# Editing a nanobody against a PemK-like, MazF-like toxin

A tryptophan on one of the target's strands offers a broad aromatic face, with a phenylalanine and a glycine on a strand nearby and charged loops around them. The target is a PemK-like, MazF-like type II toxin from Halobacteria, and the binder is a nanobody. All structures and binding outcomes here are computed, not measured.

Target: MTRGQLPNRIRRGDVVWVEDPFGFDASDGTDDPDDHPYVIISTDAHPFHGTEYLAMLITTTERDEAIGVQDTDWEYGSLSKPSYISPWTVVTVKDSALFGYQGQLEPIVVDTAVEQLPPYVGL

Starting nanobody: QVQLQESGGGLVQAGGSLRLSCAASGSDISNDVVGWYRQAPGKQRELVAVIQDWWIRYADSVKGRFTISRDNAKNTVYLQMDSLRPEDTAVYYCNAFVPGENPERYWGQGTQVTVSS

In silico complex, binder last:
Amino acid sequence: MTRGQLPNRIRRGDVVWVEDPFGFDASDGTDDPDDHPYVIISTDAHPFHGTEYLAMLITTTERDEAIGVQDTDWEYGSLSKPSYISPWTVVTVKDSALFGYQGQLEPIVVDTAVEQLPPYVGL
Amino acid sequence: QVQLQESGGGLVQAGGSLRLSCAASGSDISNDVVGWYRQAPGKQRELVAVIQDWWIRYADSVKGRFTISRDNAKNTVYLQMDSLRPEDTAVYYCNAFVPGENPERYWGQGTQVTVSS
């Protein structure tokens, strides 16, 4: 079976590439946050699921607070550089801004990342 | 370094059809994400269609009328545009993107599509 067997349905754990919502005139190649992958953390309980999702940024920057993504953490797909989920960087991504699919992370690593968020918001 | 060349744009009557081509040179794009984008005067660029292996997505405004496809032997991606409407008038751009550790986007120069009523 090919990568991403679910036909266009986005689900928790999917790692995707997202367009910069400020569009075509953004600085090309010099300050480029729209070229980072994001892991989807929301479920179909999201009130706008299918149109919008909550996601966490993935970078190559190692930090004690970040959740390292190991090769064994992928259900399918991969990133070849050491990659880290940033639980403090939560964004809404629009379905219309998705332009690439990287794979899907196993639930346990997504759970680990999401479990870091409550202290950041006072819980 | 990949270079993308769009062709197939032009003037067409409403209800007509056009087929855009995005031919790549300099590198094989068969494993890349390839997308068609459009920008109408006074509007922001929008994603029209994207193909990544079996993963194909369309903007709601073109679903059922446009079809993206890939011919890896020719290193070319197509956008078949049927049932064209005046609101499809825009410059159409091809983009190739390599997801993963070295995310690079490559843009073509654009091709004008004008749909007259």
């Amino acid at each position: 079976m090919t990568r991403g067997q679910l036909p266009n349905r986005i689900r928790r754990g999917d790692v995707v590439w997202v367009e910069d919502p400020f569009g075509f005139d953004a600085s090309d190649g010099t300050d480029d946050p729209d070229d980072h992958p994001y892991v989807i953390i929301s479920t179909d309980a999201h009130p706008f699921h299918g149109t919008e999702y909550l996601a966490m940024l993935i970078t190559t920057t190692e930090r004690d607070e970040a959740i390292g993504v190991q090769d064994t953490d992928w259900e399918y797909g991969s990133l070849s550089k050491p990659s880290y989920i940033s639980p403090w960087t939560v964004v809404t991504v629009k379905d219309s801004a998705l332009f690439g699919y990287q794979g899907q992370l196993e639930p346990i690593v997504v759970d680990t990342a999401v479990e870091q968020l409550p202290p950041y918001v006072g819980l | 370094q990949v270079q993308l060349q769009e062709s197939g744009g032009g003037l067409v009557q409403a209800g007509g059809s056009l087929r855009l081509s995005c031919a790549a040179s300099g590198s094989d794009i068969s494993n890349d994400v390839v997308g068609w984008y459009r920008q109408a005067p006074g509007k922001q660029r929008e994603l029209v269609a994207v193909i990544q292996d079996w993963w194909i997505r369309y903007a709601d405004s073109v679903k059922g009328r446009f079809t993206i496809s890939r011919d890896n032997a020719k290193n070319t991606v197509y956008l078949q545009m049927d049932s064209l409407r005046p609101e499809d008038t825009a410059v159409y751009y091809c983009n190739a993107f390599v997801p993963g550790e070295n995310p690079e986007r490559y843009w073509g120069q654009g091709t004008q599509v004008t749909v007259s009523s």

Numbering runs sequentially along each chain, not by an antibody scheme. Each variant edits the nanobody and is compared with the best design so far. Its edits carry forward only if it comes out ahead.

## Variant 1: V98D

Val98, in CDR3, has no lasting contact with the target. Aspartate here is predicted to diminish binding sharply, and no reliable complex emerges. The contacts do not explain the loss.

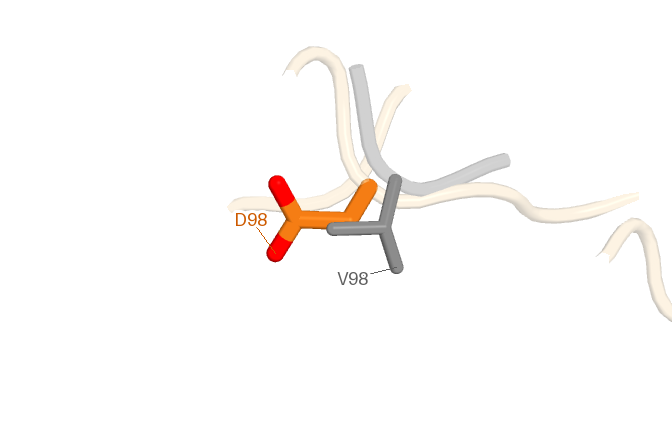
V98D on the earlier pose, with the old side chain gray, the new one orange and no target residue (blue in these close-ups) near enough to draw. The close-ups each come from a single predicted structure, whose polar contacts are dashed; the description keeps to bonds found in a majority of the models.

## Variant 2: V33T + W54F + F97L

Val33 in CDR1 rests on the target's Gly100, Trp54 in CDR2 on its Gln5, and Phe97 in CDR3 on its Trp17 and Phe99. Predicted binding is far weaker, with no dependable pose. Shrinking aromatic side chains and adding a hydroxyl may cost nonpolar contact.

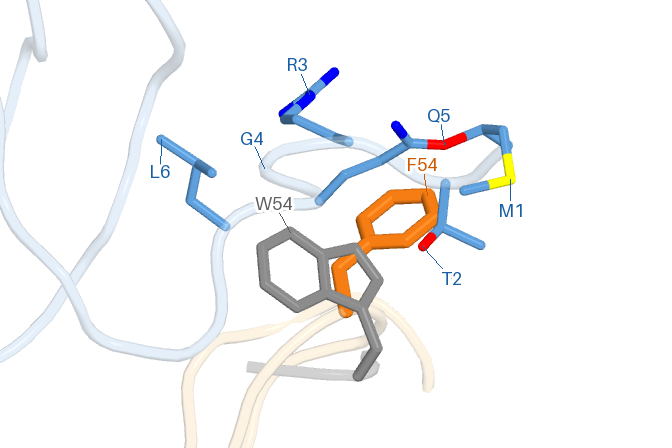
W54F on the earlier pose, beside target residues Met1 to Leu6.

## Variant 3: W54P + W55Y + P103I

Trp54 touches the target's Gln5, Trp55 covers its Phe99 to Tyr101, and Pro103 in CDR3 meets its Trp17. The calculation disfavors the variant and cannot place it with confidence. Adding one proline and removing another could reshape both loops.

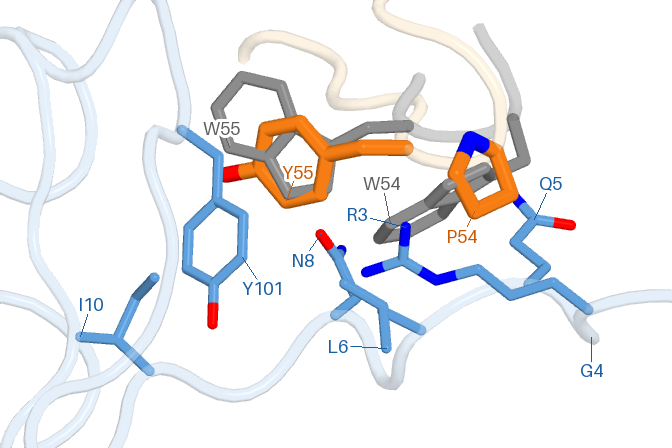
W55Y and W54P with target residues including Gln5, Asn8 and Tyr101.

## Variant 4: F97L + G100P + E101D

Phe97 lies against the target's Trp17 and Phe99. The nanobody's Gly100 makes a backbone hydrogen bond to target Gln102, while Glu101 bonds to target Ser80 and touches Lys81. This variant is expected to be a weaker binder, and its pose is uncertain. Proline restricts the backbone and aspartate shortens the acid's reach, so either could contribute, as could the lost ring.

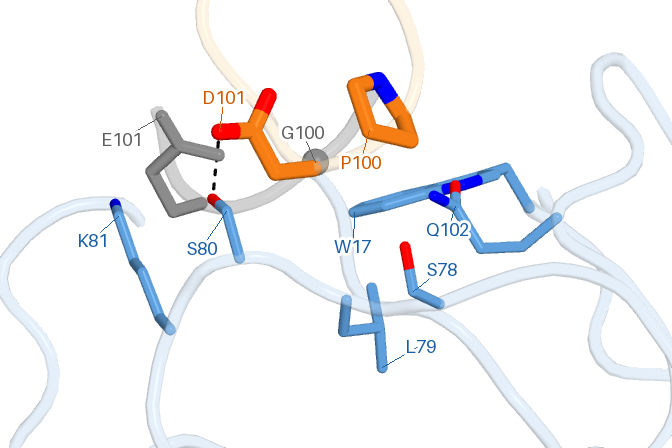
E101D and G100P near target Trp17, Ser80, Lys81 and Gln102.

## Variant 5: I56M + P99S + E101T

Ile56 in CDR2 makes no regular contact, Pro99 grazes the target's Trp17 and Gln102, and Glu101 reaches its Ser80 and Lys81. The variant falls far behind in the prediction, without a trustworthy pose. A looser CDR3 or the lost acid may be responsible.

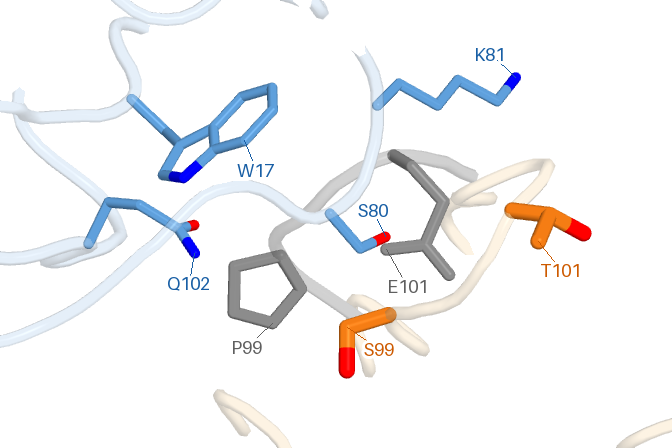
E101T and P99S on the earlier pose, near target Trp17, Ser80, Lys81 and Gln102.

## Variant 6: W55F + N102D + E104K

Trp55 covers the target's Phe99 to Tyr101, while Asn102 and Glu104 in CDR3 make no lasting contact. The combination is predicted to boost binding, and all three edits carry forward.

Phe55 keeps the old contacts and adds target Leu98. Asp102 brushes target Lys81, and Lys104 stays free. Elsewhere, Leu47 meets target Glu19, Val50 meets target Phe99 and Arg105 gains a salt bridge to target Asp35, although Val33 eases off target Gly100. The smaller ring may let the nanobody settle differently, but no edit can claim the gain alone.

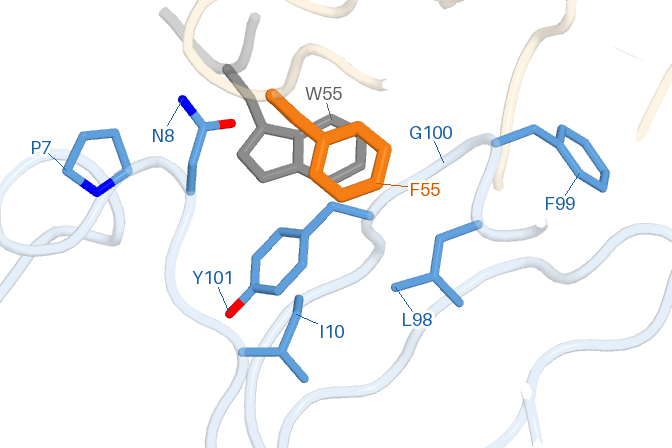
W55F with target residues including Leu98, Phe99, Gly100 and Tyr101.

## Variant 7: Y58E + E101L + D102G

Tyr58 in CDR2 grazes the target's Ser96, Glu101 bonds to its Ser80 and touches its Lys81, and Asp102 brushes that lysine. Predicted binding is much weaker. Glu58 and Gly102 make no lasting contact, Leu101 only skims Lys81, and Trp54 loses a contact with target Gly4. Removing the acids beside a lysine is a plausible cause.

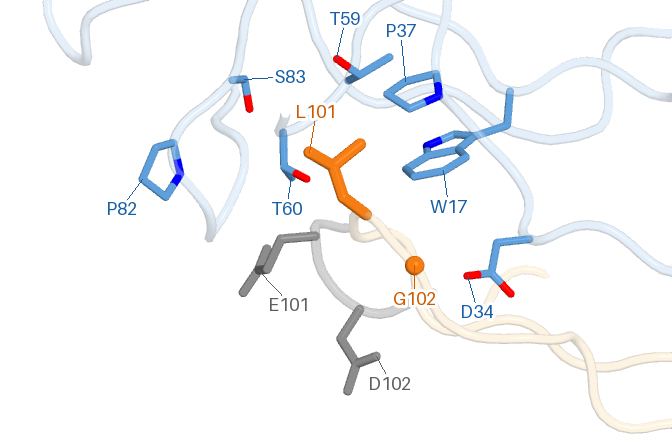
E101L and D102G with target residues including Trp17, Asp34, Pro82 and Ser83.

## Variant 8: F55L

Phe55 spans the target's Leu98 to Tyr101. Leucine is strongly disfavored by the calculation, which finds no convincing pose. This lone edit suggests that hydrophobicity is not enough: a flat ring probably fits over the target's glycine better than a branched chain does.

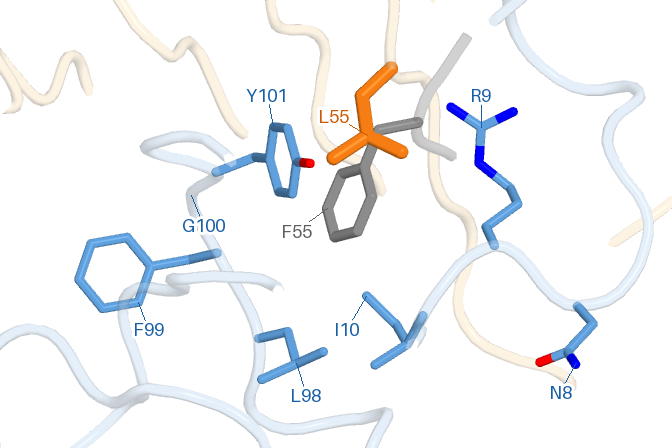
F55L with target residues including Ile10 and Leu98 to Tyr101.

## Variant 9: P99M + D102N + K104E

Pro99 rests on the target's Trp17, Asp102 brushes its Lys81, and Lys104 is free. The variant comes out behind in the prediction. Met99 lies against target Gln102 instead, Asn102 skims target Ser80 and Lys81, and Glu104 makes no contact. Arg57 also loses a hydrogen bond to the backbone of target Asn8. Restoring the original residues at 102 and 104 may matter, but the methionine confounds that reading.

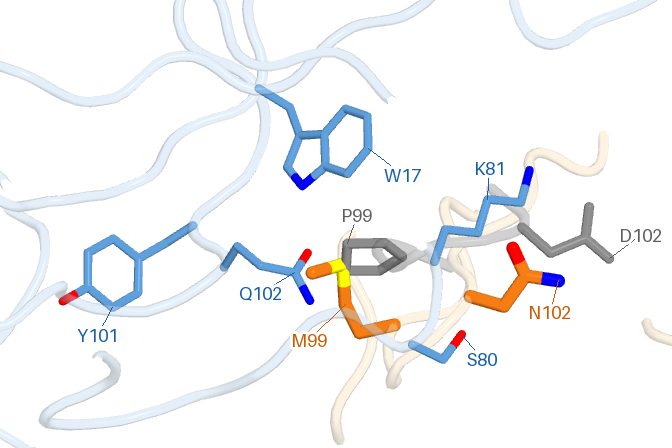
P99M and D102N near target Trp17, Ser80, Lys81, Tyr101 and Gln102.

## Variant 10: V33P + V98D + P99Q

Val33 grazes the target's Phe99 and Gly100, Val98 makes no contact, and Pro99 rests on target Trp17. Predicted binding is stronger, so these edits are kept.

Pro33 sits against target Gly100, and Gln99 hydrogen-bonds to target Gln102 and the backbone of Tyr101, though Trp54 loses contact with target Gly4. A glutamine amide can both donate and accept hydrogen bonds, which suits this strand. Asp98 still touches nothing. It was heavily disfavored alone, so its effect seems to depend on the surrounding sequence.

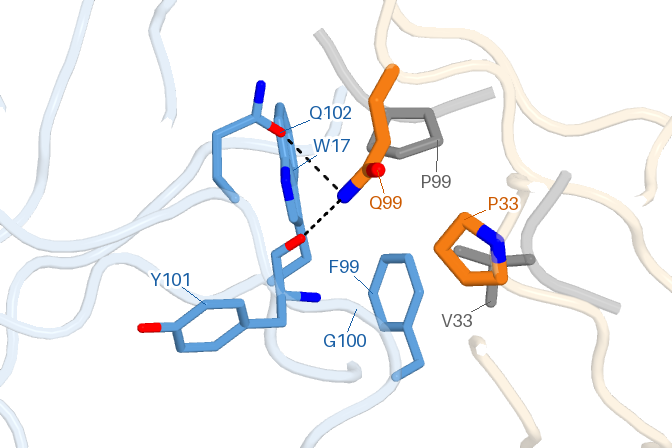
P99Q and V33P beside target Trp17 and Phe99 to Gln102.

## Variant 11: P33Y

Pro33 sits against the target's Gly100. Tyrosine is predicted to diminish binding greatly. Tyr33 reaches target Gly100 and Tyr101 and bonds to the latter's backbone, and Gln99 gains a backbone bond to target Gln102. However, Gln52 loses its hold on target Tyr101, and Phe97 leaves target Asp35. The large ring apparently gains its contacts by displacing a neighbor.

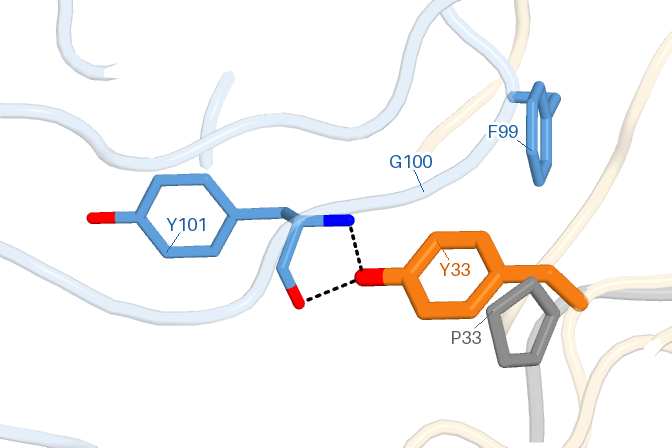
P33Y beside target Phe99, Gly100 and Tyr101.

## Variant 12: F55Y + F97I + Q99W

Phe55 covers the target's Leu98 to Tyr101, Phe97 meets its Trp17, Asp35 and Phe99, and Gln99 bonds to its Tyr101 and Gln102. The result is expected to be a far weaker binder, with no reliable pose. A buried hydroxyl, a lost ring or a bulky indole could each upset the fit.

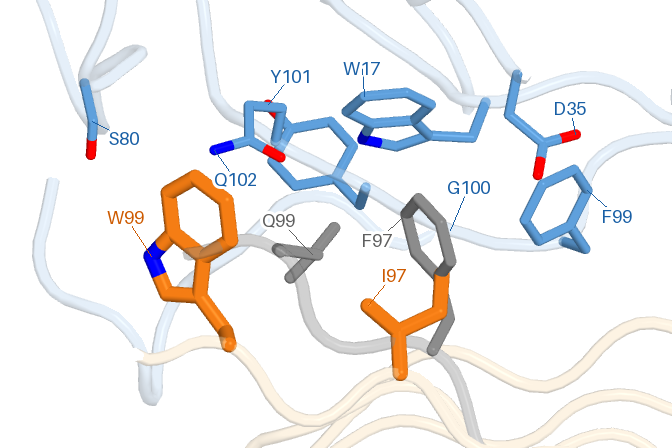
Q99W and F97I on the earlier pose, near target Trp17, Asp35 and Phe99 to Gln102.

## Variant 13: P33I + Y58G + D102R

Pro33 touches the target's Gly100, Tyr58 grazes its Ser96, and Asp102 now forms a salt bridge with its Lys81. The calculation strongly disfavors this set.

Ile33 contacts target Phe99 and Gly100, but Gly58 and Arg102 engage nothing. The nanobody's Gly100 gains a backbone bond to target Ser80, while Phe55, Arg57 and Glu101 lose packing against target Leu98, Asp95 and Ser80, respectively. Reversing the charge beside Lys81 probably contributes.

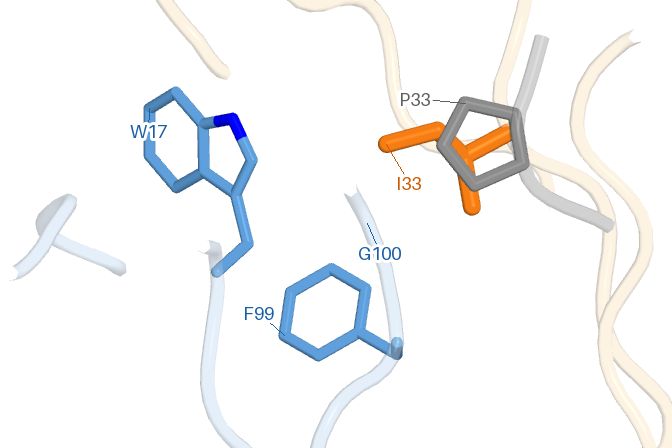
P33I beside target Trp17, Phe99 and Gly100.

## Variant 14: D32Y

Asp32, in CDR1, has no lasting contact with the target. Tyrosine comes out ahead in the prediction and is retained. Tyr32 does not engage the target either, so the contacts leave the gain unexplained.

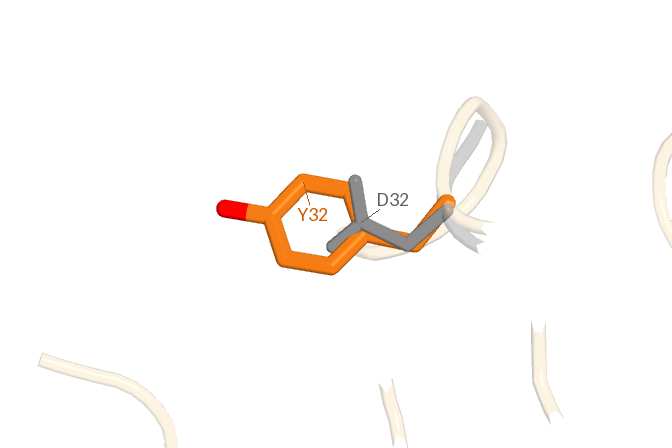
D32Y, with no target residue near enough to draw.

## Variant 15: P33Q + I56V + F97Y

Pro33 meets the target's Gly100, Ile56 is free, and Phe97 lies against target Trp17, Asp35 and Phe99. Predicted binding is far weaker, and the pose is unresolved. The new polar groups at 33 and 97 may lack partners in these largely nonpolar spots.

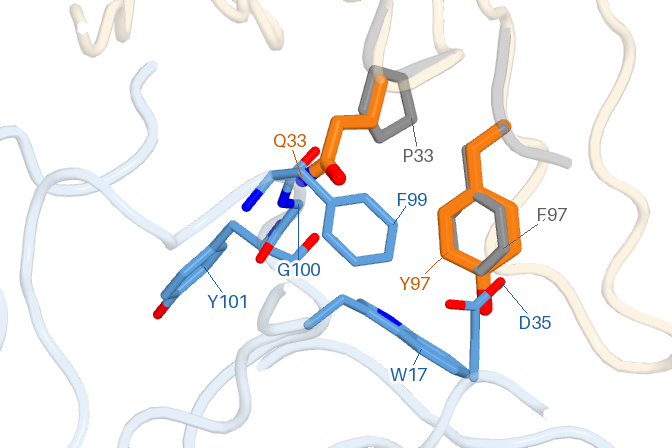
F97Y and P33Q on the earlier pose, near target Trp17, Asp35 and Phe99 to Tyr101.

## Variant 16: Y32F + D53G + Q99M

Tyr32 and CDR2's Asp53 make no regular contact, while Gln99 bonds to the target's Tyr101 and Gln102. Predicted binding is essentially unchanged, and the edits are not kept. Phe32 and Gly53 remain free, Met99 lies against target Trp17, Tyr101 and Gln102, and Arg57 gains a hydrogen bond to target Asn8. Packing may be able to replace the glutamine's hydrogen bonds.

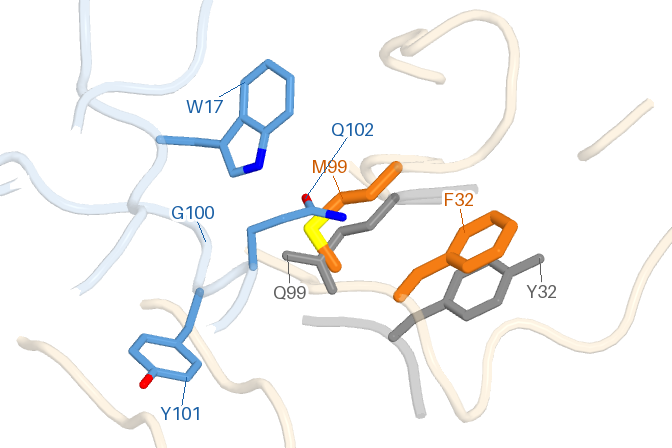
Q99M and Y32F with target Trp17, Gly100, Tyr101 and Gln102.

## The final design

The best design overall is variant 14, carrying D32Y + V33P + W55F + V98D + P99Q + N102D + E104K. It is expected to be a much stronger binder than the start, and its interface is predicted with confidence.

Final nanobody: QVQLQESGGGLVQAGGSLRLSCAASGSDISNYPVGWYRQAPGKQRELVAVIQDWFIRYADSVKGRFTISRDNAKNTVYLQMDSLRPEDTAVYYCNAFDQGEDPKRYWGQGTQVTVSS

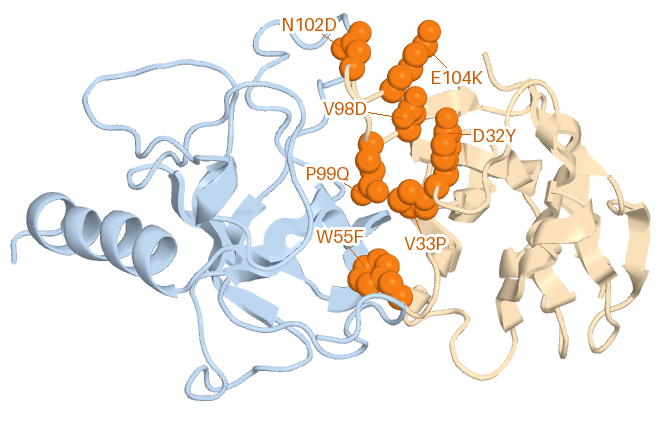
The final complex, with the target pale blue, the nanobody pale orange and side chains that differ from the start as orange spheres.

## What this target wants from a binder

The predictions favor covering the target's Trp17 and Leu98 to Gln102 with close-fitting side chains: an aromatic ring at nanobody position 55, phenylalanine at 97, and compact proline at 33, which leaves room for Gln52 to bond to target Tyr101. Val50 and Pro103 add nonpolar contact, and position 99 appears to accept glutamine or methionine.

Around this core, the favored designs match charges. Glu101 and Asp102 face the target's Ser80 and Lys81, Arg57 pairs with its Asp95, and Arg105 with its Glu19 and Asp35. Framework Tyr37 and Leu47 also meet target Glu19, and Trp54 holds target Gly4 and Gln5. Tyrosine is favored over aspartate at 32 despite making no contact.

The clearest choices to avoid, by these predictions, are leucine at 55 and tyrosine at 33. Replacing Phe97 or removing the acids near target Lys81 is also disfavored, though only ever alongside other edits.